Replacements in a nanobody modelled against an OmpH family protein

The target was an OmpH family outer membrane protein from Saprospiraceae: MKNFNIPFVLVCMLLMTYACKEAGSSAAQPAAEGTGIKIAYVNGDSILTNYKEFKKESEAMEIKQRKAEEQLQSKGAALEKEIMAYQQKAQTGTMTGKEMEAREKYLSTRQEAIMAERDKMAQEIMSETAQINKRLQAVMQEKLNEIKKQEGYDFILSYIEGGQVLVANEKYDITEKVLKALNEGDAPSTTTDTTAKK

The starting nanobody was: QVQLVESGGGLVQAGGSLRLSCAASGRISSNYWMGWFRQAPGKERDIVAAISWSGGLTYYADSVKGRFTISRDNAKNTVYLQMNSLKPEDTAVYYCNAGSLLSIAGGFGDSWGQGTQVTVSS

Backbone model:
């Protein structure tokens, strides 16, 4: 499940479904009592751009990626040199068939090991990055819940390209408040429990 | 702004092969990944495979390892997905996506294509 801003969207969807008119309270609680529904929205693109911890983690993972790529490039280049050296020596006629067979097996095993290392590094990088995303989304969810309680919001909607909110009045935009809460409360919340999401 | 165009989808019998292409119309940032995602009816969109643009690191979902191969041609701004030994559960709309590592890993890539249908008949 690769929904955009999944925890934020899920929270909004859950609140909307709980407000479903099948419960007599939602149908019996119109704004006519003098209390309207209090709605806000958050600009998802602005969050991704200006959330300091997100940027910090992204840069750290890109450094890990670059280091992995440099290591593999170096090992691949070294192996290519060994292969070329073997091919040149084999053409001189100074190697026995057994020596050539042993060397070819060694080089093939080296190549397989490099490819396995590449696959392992890519899996680790992607898995670690996904865990960072899950943790940051959990922190954002926590801050959104706090703001919802403090301000009395019924819904905090996600505004992102391709999302459900096509247009919105800027007076309902609380992006700066959310960013302030995310960036000034820099210690990340623990995400050790199962935030039952994909 | 990068535009992504997928091609190569179609109908194929189980055990068959297809090759998807995704052409980008613009410069892809060197720190980006390009990837393939798929969405079956009633399911969420899931990552299938991804490749780092400059370094060529490749990631595969467990369900496709050994059957699918992602590759890139940087000179043509194109990524490919070779799909072999196709199964009915591979039936989905396949989307190309591009973005930074953190965006791709979270399913929030910056650019999406319109998708290409792959149907595998049993």
């Amino acid at each position: 499940m690769k929904n955009f801003n999944i925890p934020f969207v899920l929270v909004c969807m859950l609140l909307m479904t709980y407000a479903c008119k099948e419960a007599g309270s939602s149908a019996a609680q119109p704004a006519a009592e003098g209390t309207g529904i209090k709605i806000a929205y958050v600009n998802g693109d602005s969050i991704l751009t200006n959330y300091k911890e997100f940027k910090k983690e992204s840069e750290a993972m890109e450094i890990k990626q670059r280091k992995a790529e440099e290591q593999l490039q170096s090992k691949g280049a070294a192996l290519e040199k060994e292969i070329m050296a073997y091919q040149q020596k084999a053409q001189t006629g100074t190697m026995t068939g057994k020596e050539m067979e042993a060397r070819e097996k060694y080089l093939s095993t080296r190549q397989e090991a490099i490819m396995a290392e590449r696959d392992k590094m890519a899996q680790e990088i992607m898995s670690e990055t996904a865990q960072i995303n899950k943790r940051l989304q959990a922190v954002m969810q926590e801050k959104l819940n706090e703001i919802k309680k403090q301000e009395g919001y019924d819904f905090i909607l996600s505004y992102i390209e391709g999302g459900q909110v096509l247009v919105a009045n800027e007076k309902y935009d609380i992006t700066e408040k959310v960013l302030k809460a995310l960036n000034e409360g820099d210690a990340p919340s623990t995400t050790t429990d199962t935030t039952a999401k994909k | 702004q990068v535009q992504l165009v997928e091609s190569g989808g179609g109908l194929v019998q189980a055990g068959g092969s297809l090759r998807l292409s995704c052409a980008a119309s613009g410069r892809i940032s060197s720190n980006y990944w390009m990837g393939w995602f798929r969405q079956a009816p009633g399911k969420e969109r899931d990552i299938v495979a991804a490749i780092s643009w400059s370094g060529g690191l490749t990631y595969y979902a467990d369900s496709v390892k050994g059957r699918f191969t992602i590759s890139r041609d940087n000179a043509k701004n194109t990524v490919y997905l070779q799909m072999n030994s196709l199964k009915p559960e591979d039936t989905a709309v396949y989307y190309c996506n591009a973005g930074s590592l953190l965006s791709i890993a979270g399913g929030f890539g910056d650019s999406w294509g319109q998708g290409t249908q792959v149907t595998v008949s049993s």

All structures and outcomes described here were predicted by computer, and none was measured in an experiment.

The first step made p.Leu57Ile + p.Leu101Phe + p.Leu102Ala in the nanobody (numbered sequentially along the chain), and predicted affinity was far lower. In CDR2, Leu57 had rested against target Glu69. In CDR3, Leu101 had fitted among target Met61, Ile125, Met126 and Thr129, while Leu102 met target Phe54, Ser58, Thr129 and Asn133. The variant could not be placed reliably. Enlarging one leucine while shortening its neighbour may have spoiled their fit.

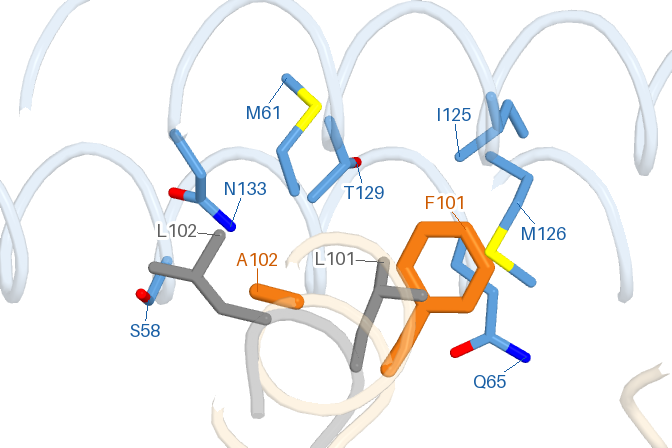
Binder p.Leu101Phe + p.Leu102Ala near target Met61, Met126 and Asn133, with old side chains gray, new ones orange and target residues blue. These views use one predicted model apiece and draw its polar contacts as dashes; only those that persist from model to model count as bonds in the text.

Step 2, p.Trp33Phe + p.Leu57Ile + p.Gly107Leu, was predicted to diminish binding greatly. Trp33 in CDR1 had hydrogen-bonded to target Gln65 and leaned on target Met126, whereas binder Gly107 had no lasting contact. Phenylalanine lacks tryptophan's ring NH and so could not keep that bond, but without a dependable model of the complex this was only one possible cause.

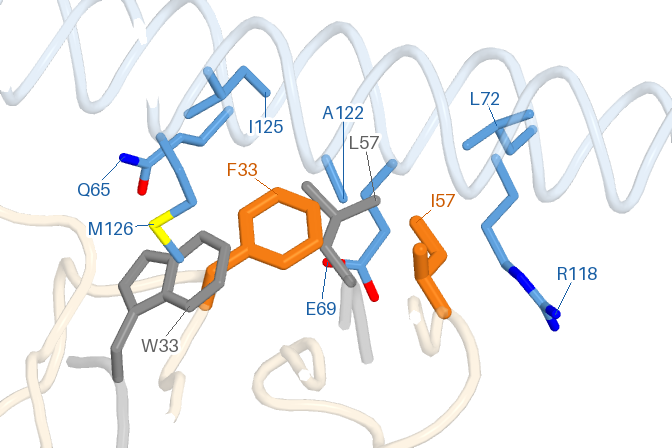
Binder p.Trp33Phe + p.Leu57Ile near target Gln65, Glu69 and Met126.

With p.Trp33Tyr + p.Leu102Ala + p.Ala105Gly, step 3 gave a much poorer predicted binder. All three side chains became smaller, including two, at binder positions 102 and 105, that had lain against target Thr129. No trustworthy binding arrangement emerged. Lost nonpolar surface and a more flexible CDR3 were plausible reasons.

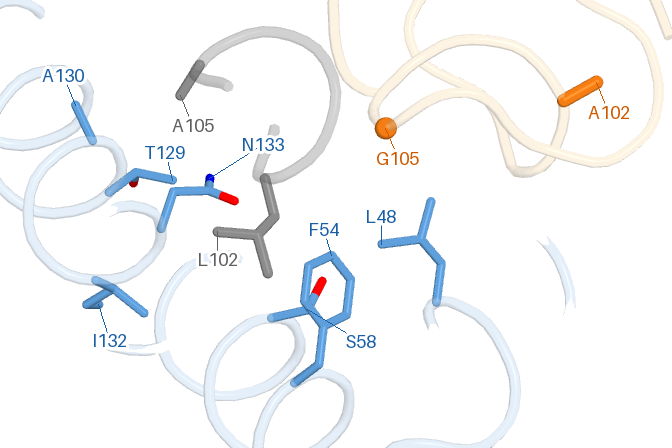
Binder p.Leu102Ala + p.Ala105Gly, overlaid on the earlier pose, near target Phe54, Thr129 and Asn133.

Step 4 introduced p.Asn31Ser + p.Tyr59Asp, which was expected to hurt badly. Binder Asn31 had hydrogen-bonded to target Glu62, and Tyr59 in CDR2 had covered target Gln123 and Met126. The variant's placement was uncertain, but a short, charged aspartate would be a poor substitute for an aromatic ring beside methionine.

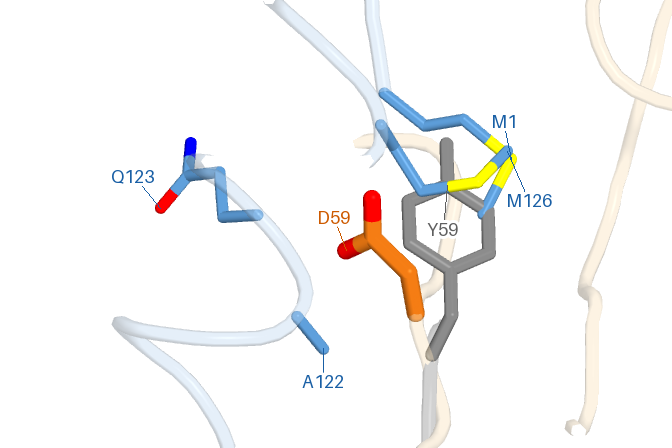
Binder p.Tyr59Asp near target Ala122, Gln123 and Met126.

For p.Tyr59Lys + p.Gly106Ser in step 5, predicted affinity was much lower. The ring over target Gln123 and Met126 was again removed, and binder Gly106, which had only grazed target Asn133, gained a side chain. The complex could not be modelled with confidence, so lost packing and restricted loop geometry both remained possible.

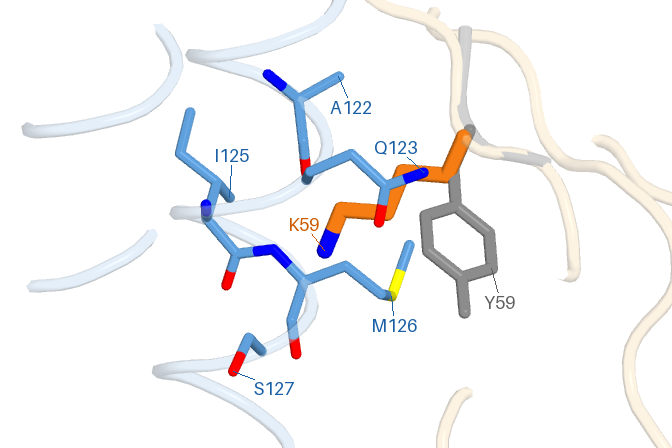
Binder p.Tyr59Lys, overlaid on the earlier pose, near target Gln123 and Met126.

Step 6 combined p.Asn31His + p.Trp33Tyr + p.Leu101His and was predicted to diminish binding sharply. It altered the binder's hydrogen-bond partners for target Glu62 and Gln65, and put a polar ring where leucine had met target Met61, Ile125 and Met126. Burying histidine there may have been costly, though no reliable structure was available to show it.

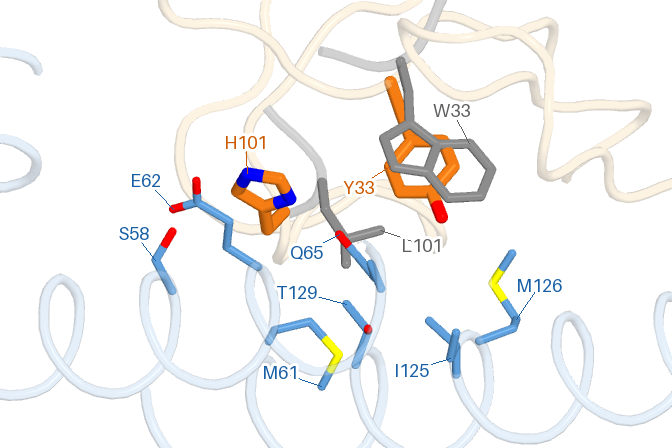
Binder p.Trp33Tyr + p.Leu101His near target Met61, Gln65 and Met126.

In step 7, p.Leu57Ile + p.Tyr59Arg produced a poorer predicted binder. The nanobody adopted a different pose: its Ile57 lay against target Glu104, and its Arg59 formed a hydrogen bond with target Ser108 and a salt bridge with target Glu112. These contacts apparently did not make up for leaving the original arrangement.

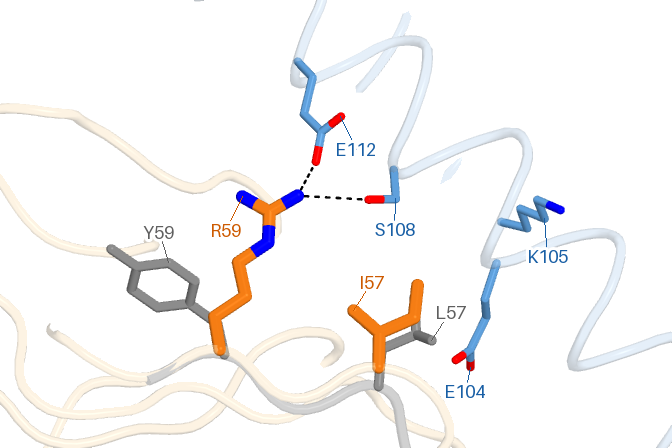
Binder p.Leu57Ile + p.Tyr59Arg, with the old binder overlaid on the new pose, near target Glu104, Ser108 and Glu112.

Step 8, p.Asn31Val + p.Ser52Arg + p.Phe108Ser, was expected to hurt severely. Binder Asn31 and Ser52 had hydrogen-bonded to target Glu62 and Glu69 respectively, and binder Phe108 had touched target Gln137. Valine has no hydrogen-bonding side chain, and arginine may have been too long for serine's place despite its complementary charge. No convincing pose was found.

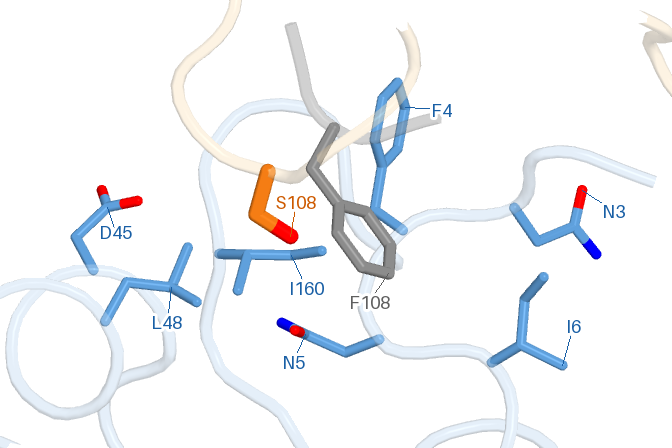
Binder p.Phe108Ser, overlaid on the earlier pose, near target Phe4, Leu48 and Ile160.

Step 9 made p.Thr58Ala + p.Ser103Gln, and predicted affinity was higher. The new side chains did little directly: Ala58 brushed target Arg118 and Ala122, and Gln103 brushed target Leu48. However, the nanobody shifted, gaining hydrogen bonds from its Ser54 to target Glu69 and from its Gly55 and Gly56 backbone to target Arg118, while its Asn31 lost target Glu62. Firmer anchoring of CDR2 probably explained the gain, though neither replacement was tested alone. This variant succeeded the starting design as the parent sequence.

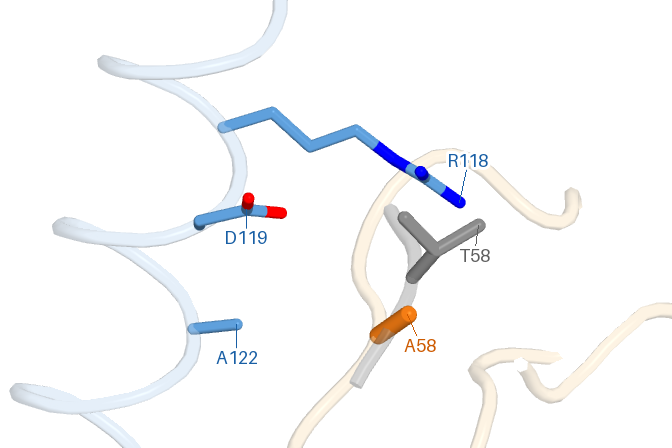
Binder p.Thr58Ala near target Arg118, Asp119 and Ala122.

The pair p.Leu57Phe + p.Leu101Arg in step 10 yielded a far poorer predicted binder. In the parent sequence, Leu57 had nestled against target Glu69, Met121 and Ala122, where a rigid ring might not fit. Binder Arg101 would bring a charge into the largely nonpolar patch around target Met61 and Ile125. Both explanations were inferences, since the variant had no dependable placement.

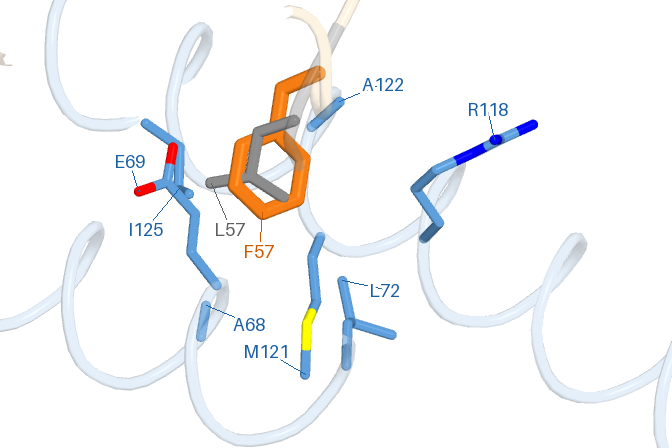
Binder p.Leu57Phe near target Glu69, Met121 and Ala122.

Step 11, p.Ala58Tyr + p.Tyr59Leu, was predicted to diminish binding. Binder Tyr58 lay against target Arg118 and hydrogen-bonded to it, but the binder's Gly55 backbone lost its bond to that arginine. Binder Leu59 kept target Met126 and traded Gln123 for Ala122. The losses seemingly outweighed the gains, even with binder Asn31 bonded to target Glu62 again.

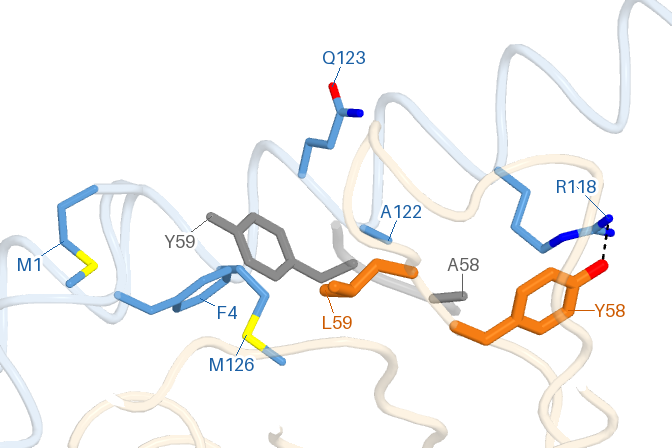
Binder p.Ala58Tyr + p.Tyr59Leu near target Arg118, Ala122 and Met126.

After p.Ile51Gln + p.Gly56Tyr + p.Leu102Asn in step 12, predicted affinity was essentially unchanged. Binder Asn102 stayed against target Phe54 and made side-chain hydrogen bonds to target Ser58 and Asn133, suggesting that this site could accept a polar residue. Binder Tyr56 met target Glu69 and Gln73, but the backbone bonds from positions 55 and 56 to target Arg118 disappeared. Binder position 51 stayed out of contact. Gains and losses may have cancelled, and the parent sequence was kept.

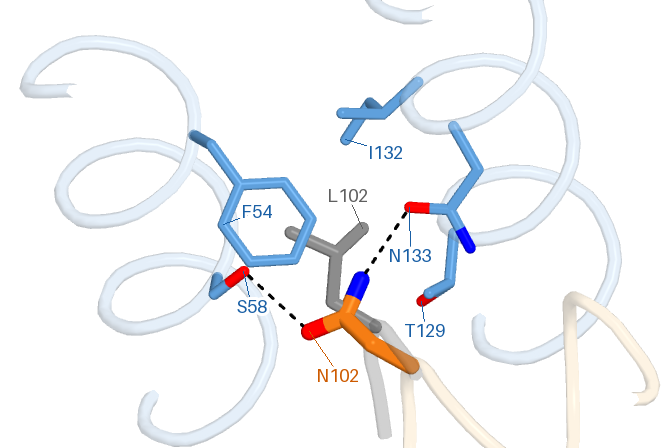
Binder p.Leu102Asn near target Phe54, Ser58 and Asn133.

Step 13 brought p.Ser54Thr + p.Tyr59Asp + p.Phe108Leu and was expected to hurt greatly. In the parent sequence, Ser54 had bonded to target Glu69, and Phe108 had rested on target Val9, Leu48 and Phe54. As in step 4, a variant carrying Asp59 could not be confidently positioned, perhaps because it uncovered target Met126 and put negative charge near target Asp119.

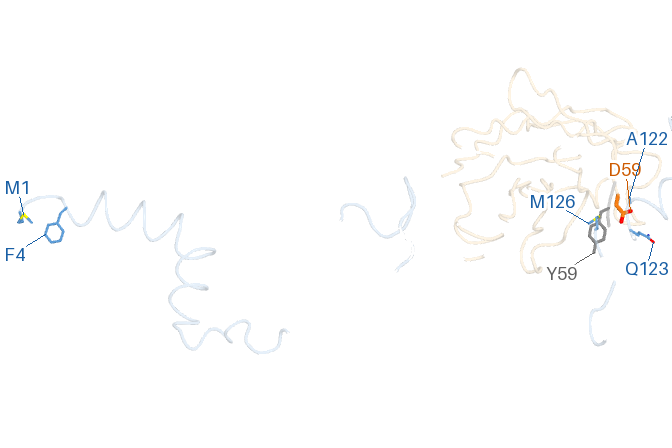
Binder p.Tyr59Asp near target Ala122, Gln123 and Met126.

Step 14, p.Trp53Gln + p.Ser100Thr + p.Phe108Gly, was predicted to boost binding. Binder position 53 had no persistent contact before or after, position 100 still only skimmed target Glu62, and Gly108 gave up the phenylalanine's packing altogether. The pose shifted, bringing binder Ile104 onto target Met126 and binder Ala105 onto target Ala130. Glycine may have let CDR3 settle differently, but the contacts did not clearly explain the gain. This became the parent sequence.

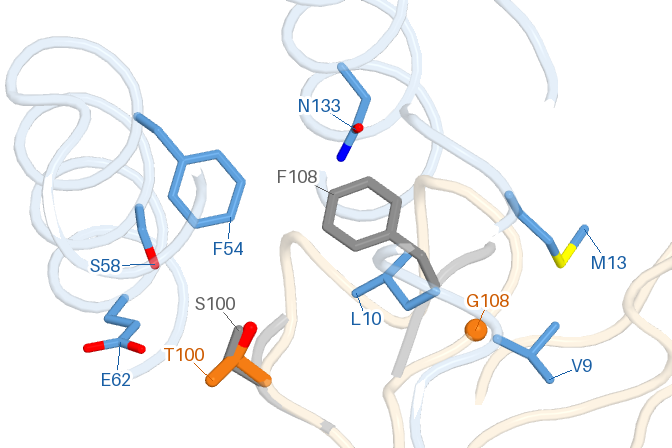
Binder p.Ser100Thr + p.Phe108Gly near target Val9, Phe54 and Glu62.

With p.Ser29Phe + p.Tyr59Arg + p.Gly99Trp in step 15, predicted affinity was far lower. Locally the changes looked attractive: binder Arg59 formed a salt bridge with target Asp119 and a hydrogen bond with target Gln123, and binder Trp99 reached target Met126. Phe29 in CDR1 made no stable contact. Yet the pose moved, and binder Leu101 lost target Met61, Ile125 and Met126. That hydrophobic packing may have been worth more than the additions.

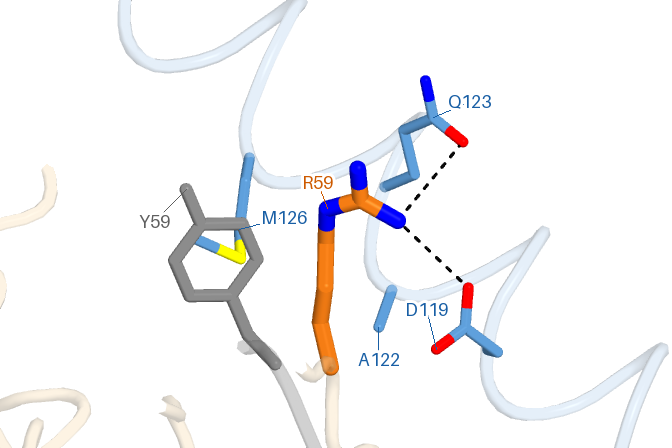
Binder p.Tyr59Arg near target Asp119, Gln123 and Met126.

Step 16 made p.Leu101Phe + p.Gly108Lys, giving a much poorer predicted binder with no reliable pose. Binder Gly108 had been free of steady contacts, while Leu101 had sat among target Met61, Ile125, Met126 and Thr129. Together with step 1, this suggested that phenylalanine fitted that patch badly, although the lysine could also have contributed.

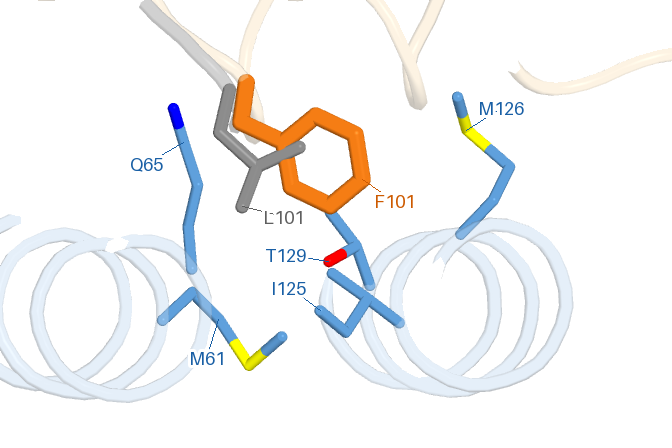
Binder p.Leu101Phe near target Met61, Ile125, Met126 and Thr129.

Step 17, p.Tyr59Arg + p.Gly99Trp + p.Ala105Pro, was expected to help and was carried forward. Binder Arg59 stretched along target Asp119, Ala122, Gln123 and Met126, and binder Trp99 also covered Met126. Binder Pro105 met target Gln137 and Met140, where alanine had met Thr129 and Ala130. In the shifted pose, binder Leu101 lost target Met126 but kept Met61, and binder Leu102 lost its backbone bond to target Asn133. Step 15 had shared Arg59 and Trp99, so the difference lay in adding Pro105, keeping Ser29, or both. Proline may have held CDR3 in a shape that accommodated the tryptophan.

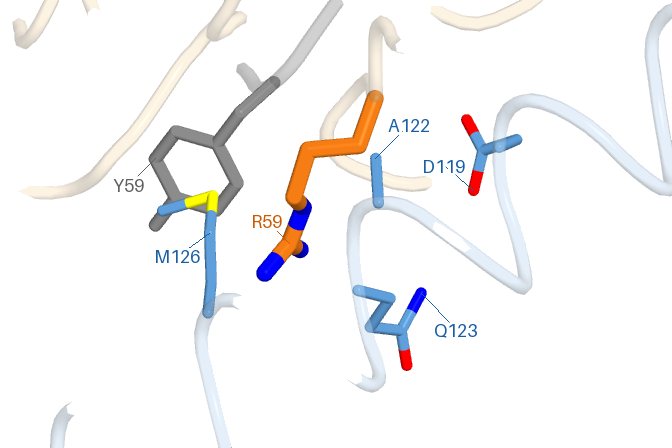
Binder p.Tyr59Arg near target Asp119, Ala122, Gln123 and Met126.

The best design overall combined the replacements of steps 9, 14 and 17. It was a far better predicted binder than the starting nanobody, with a confidently modelled interface.

Its sequence was: QVQLVESGGGLVQAGGSLRLSCAASGRISSNYWMGWFRQAPGKERDIVAAISQSGGLARYADSVKGRFTISRDNAKNTVYLQMNSLKPEDTAVYYCNAWTLLQIPGGGGDSWGQGTQVTVSS

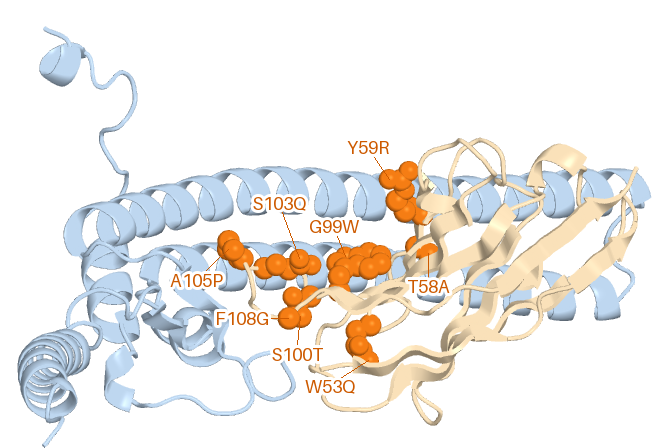
The whole final complex, with the target pale blue, the binder pale orange and side chains that differ from the start as orange spheres.

Overall, the predictions favored a binder that covered the nonpolar faces of the target's helices. Target Met126 was surrounded by binder Trp33, Ile47, Ala50, Arg59 and Trp99. In CDR3, Leu101 lay on target Met61 and Thr129, Leu102 on target Phe54 and Ile132, and Ile104 and Pro105 reached target Met140. Leucine was the preferred residue at 101, whereas 102 accepted asparagine in one combination.

Around this core, the predictions favored polar anchors: binder Asn31 and Trp33 bonding to target Gln65, small hydroxyl side chains at 52 and 54 for target Glu69, and glycines at 55 and 56 offering their backbone to target Arg118. Binder Arg27 and Lys65 added salt bridges to target Asp45 and Asp119 respectively. Binder position 57 fared best with leucine, and 59 with tyrosine or, in a suitable context, arginine, both long enough to span target Gln123 and Met126.

The predictions disfavored variants with aromatic or charged residues at binder position 101, alanine at 102, smaller rings at 33, or aspartate or lysine at 59. Because replacements always came in groups, these preferences were inferred from patterns, and a new contact was worth judging only alongside whatever it displaced.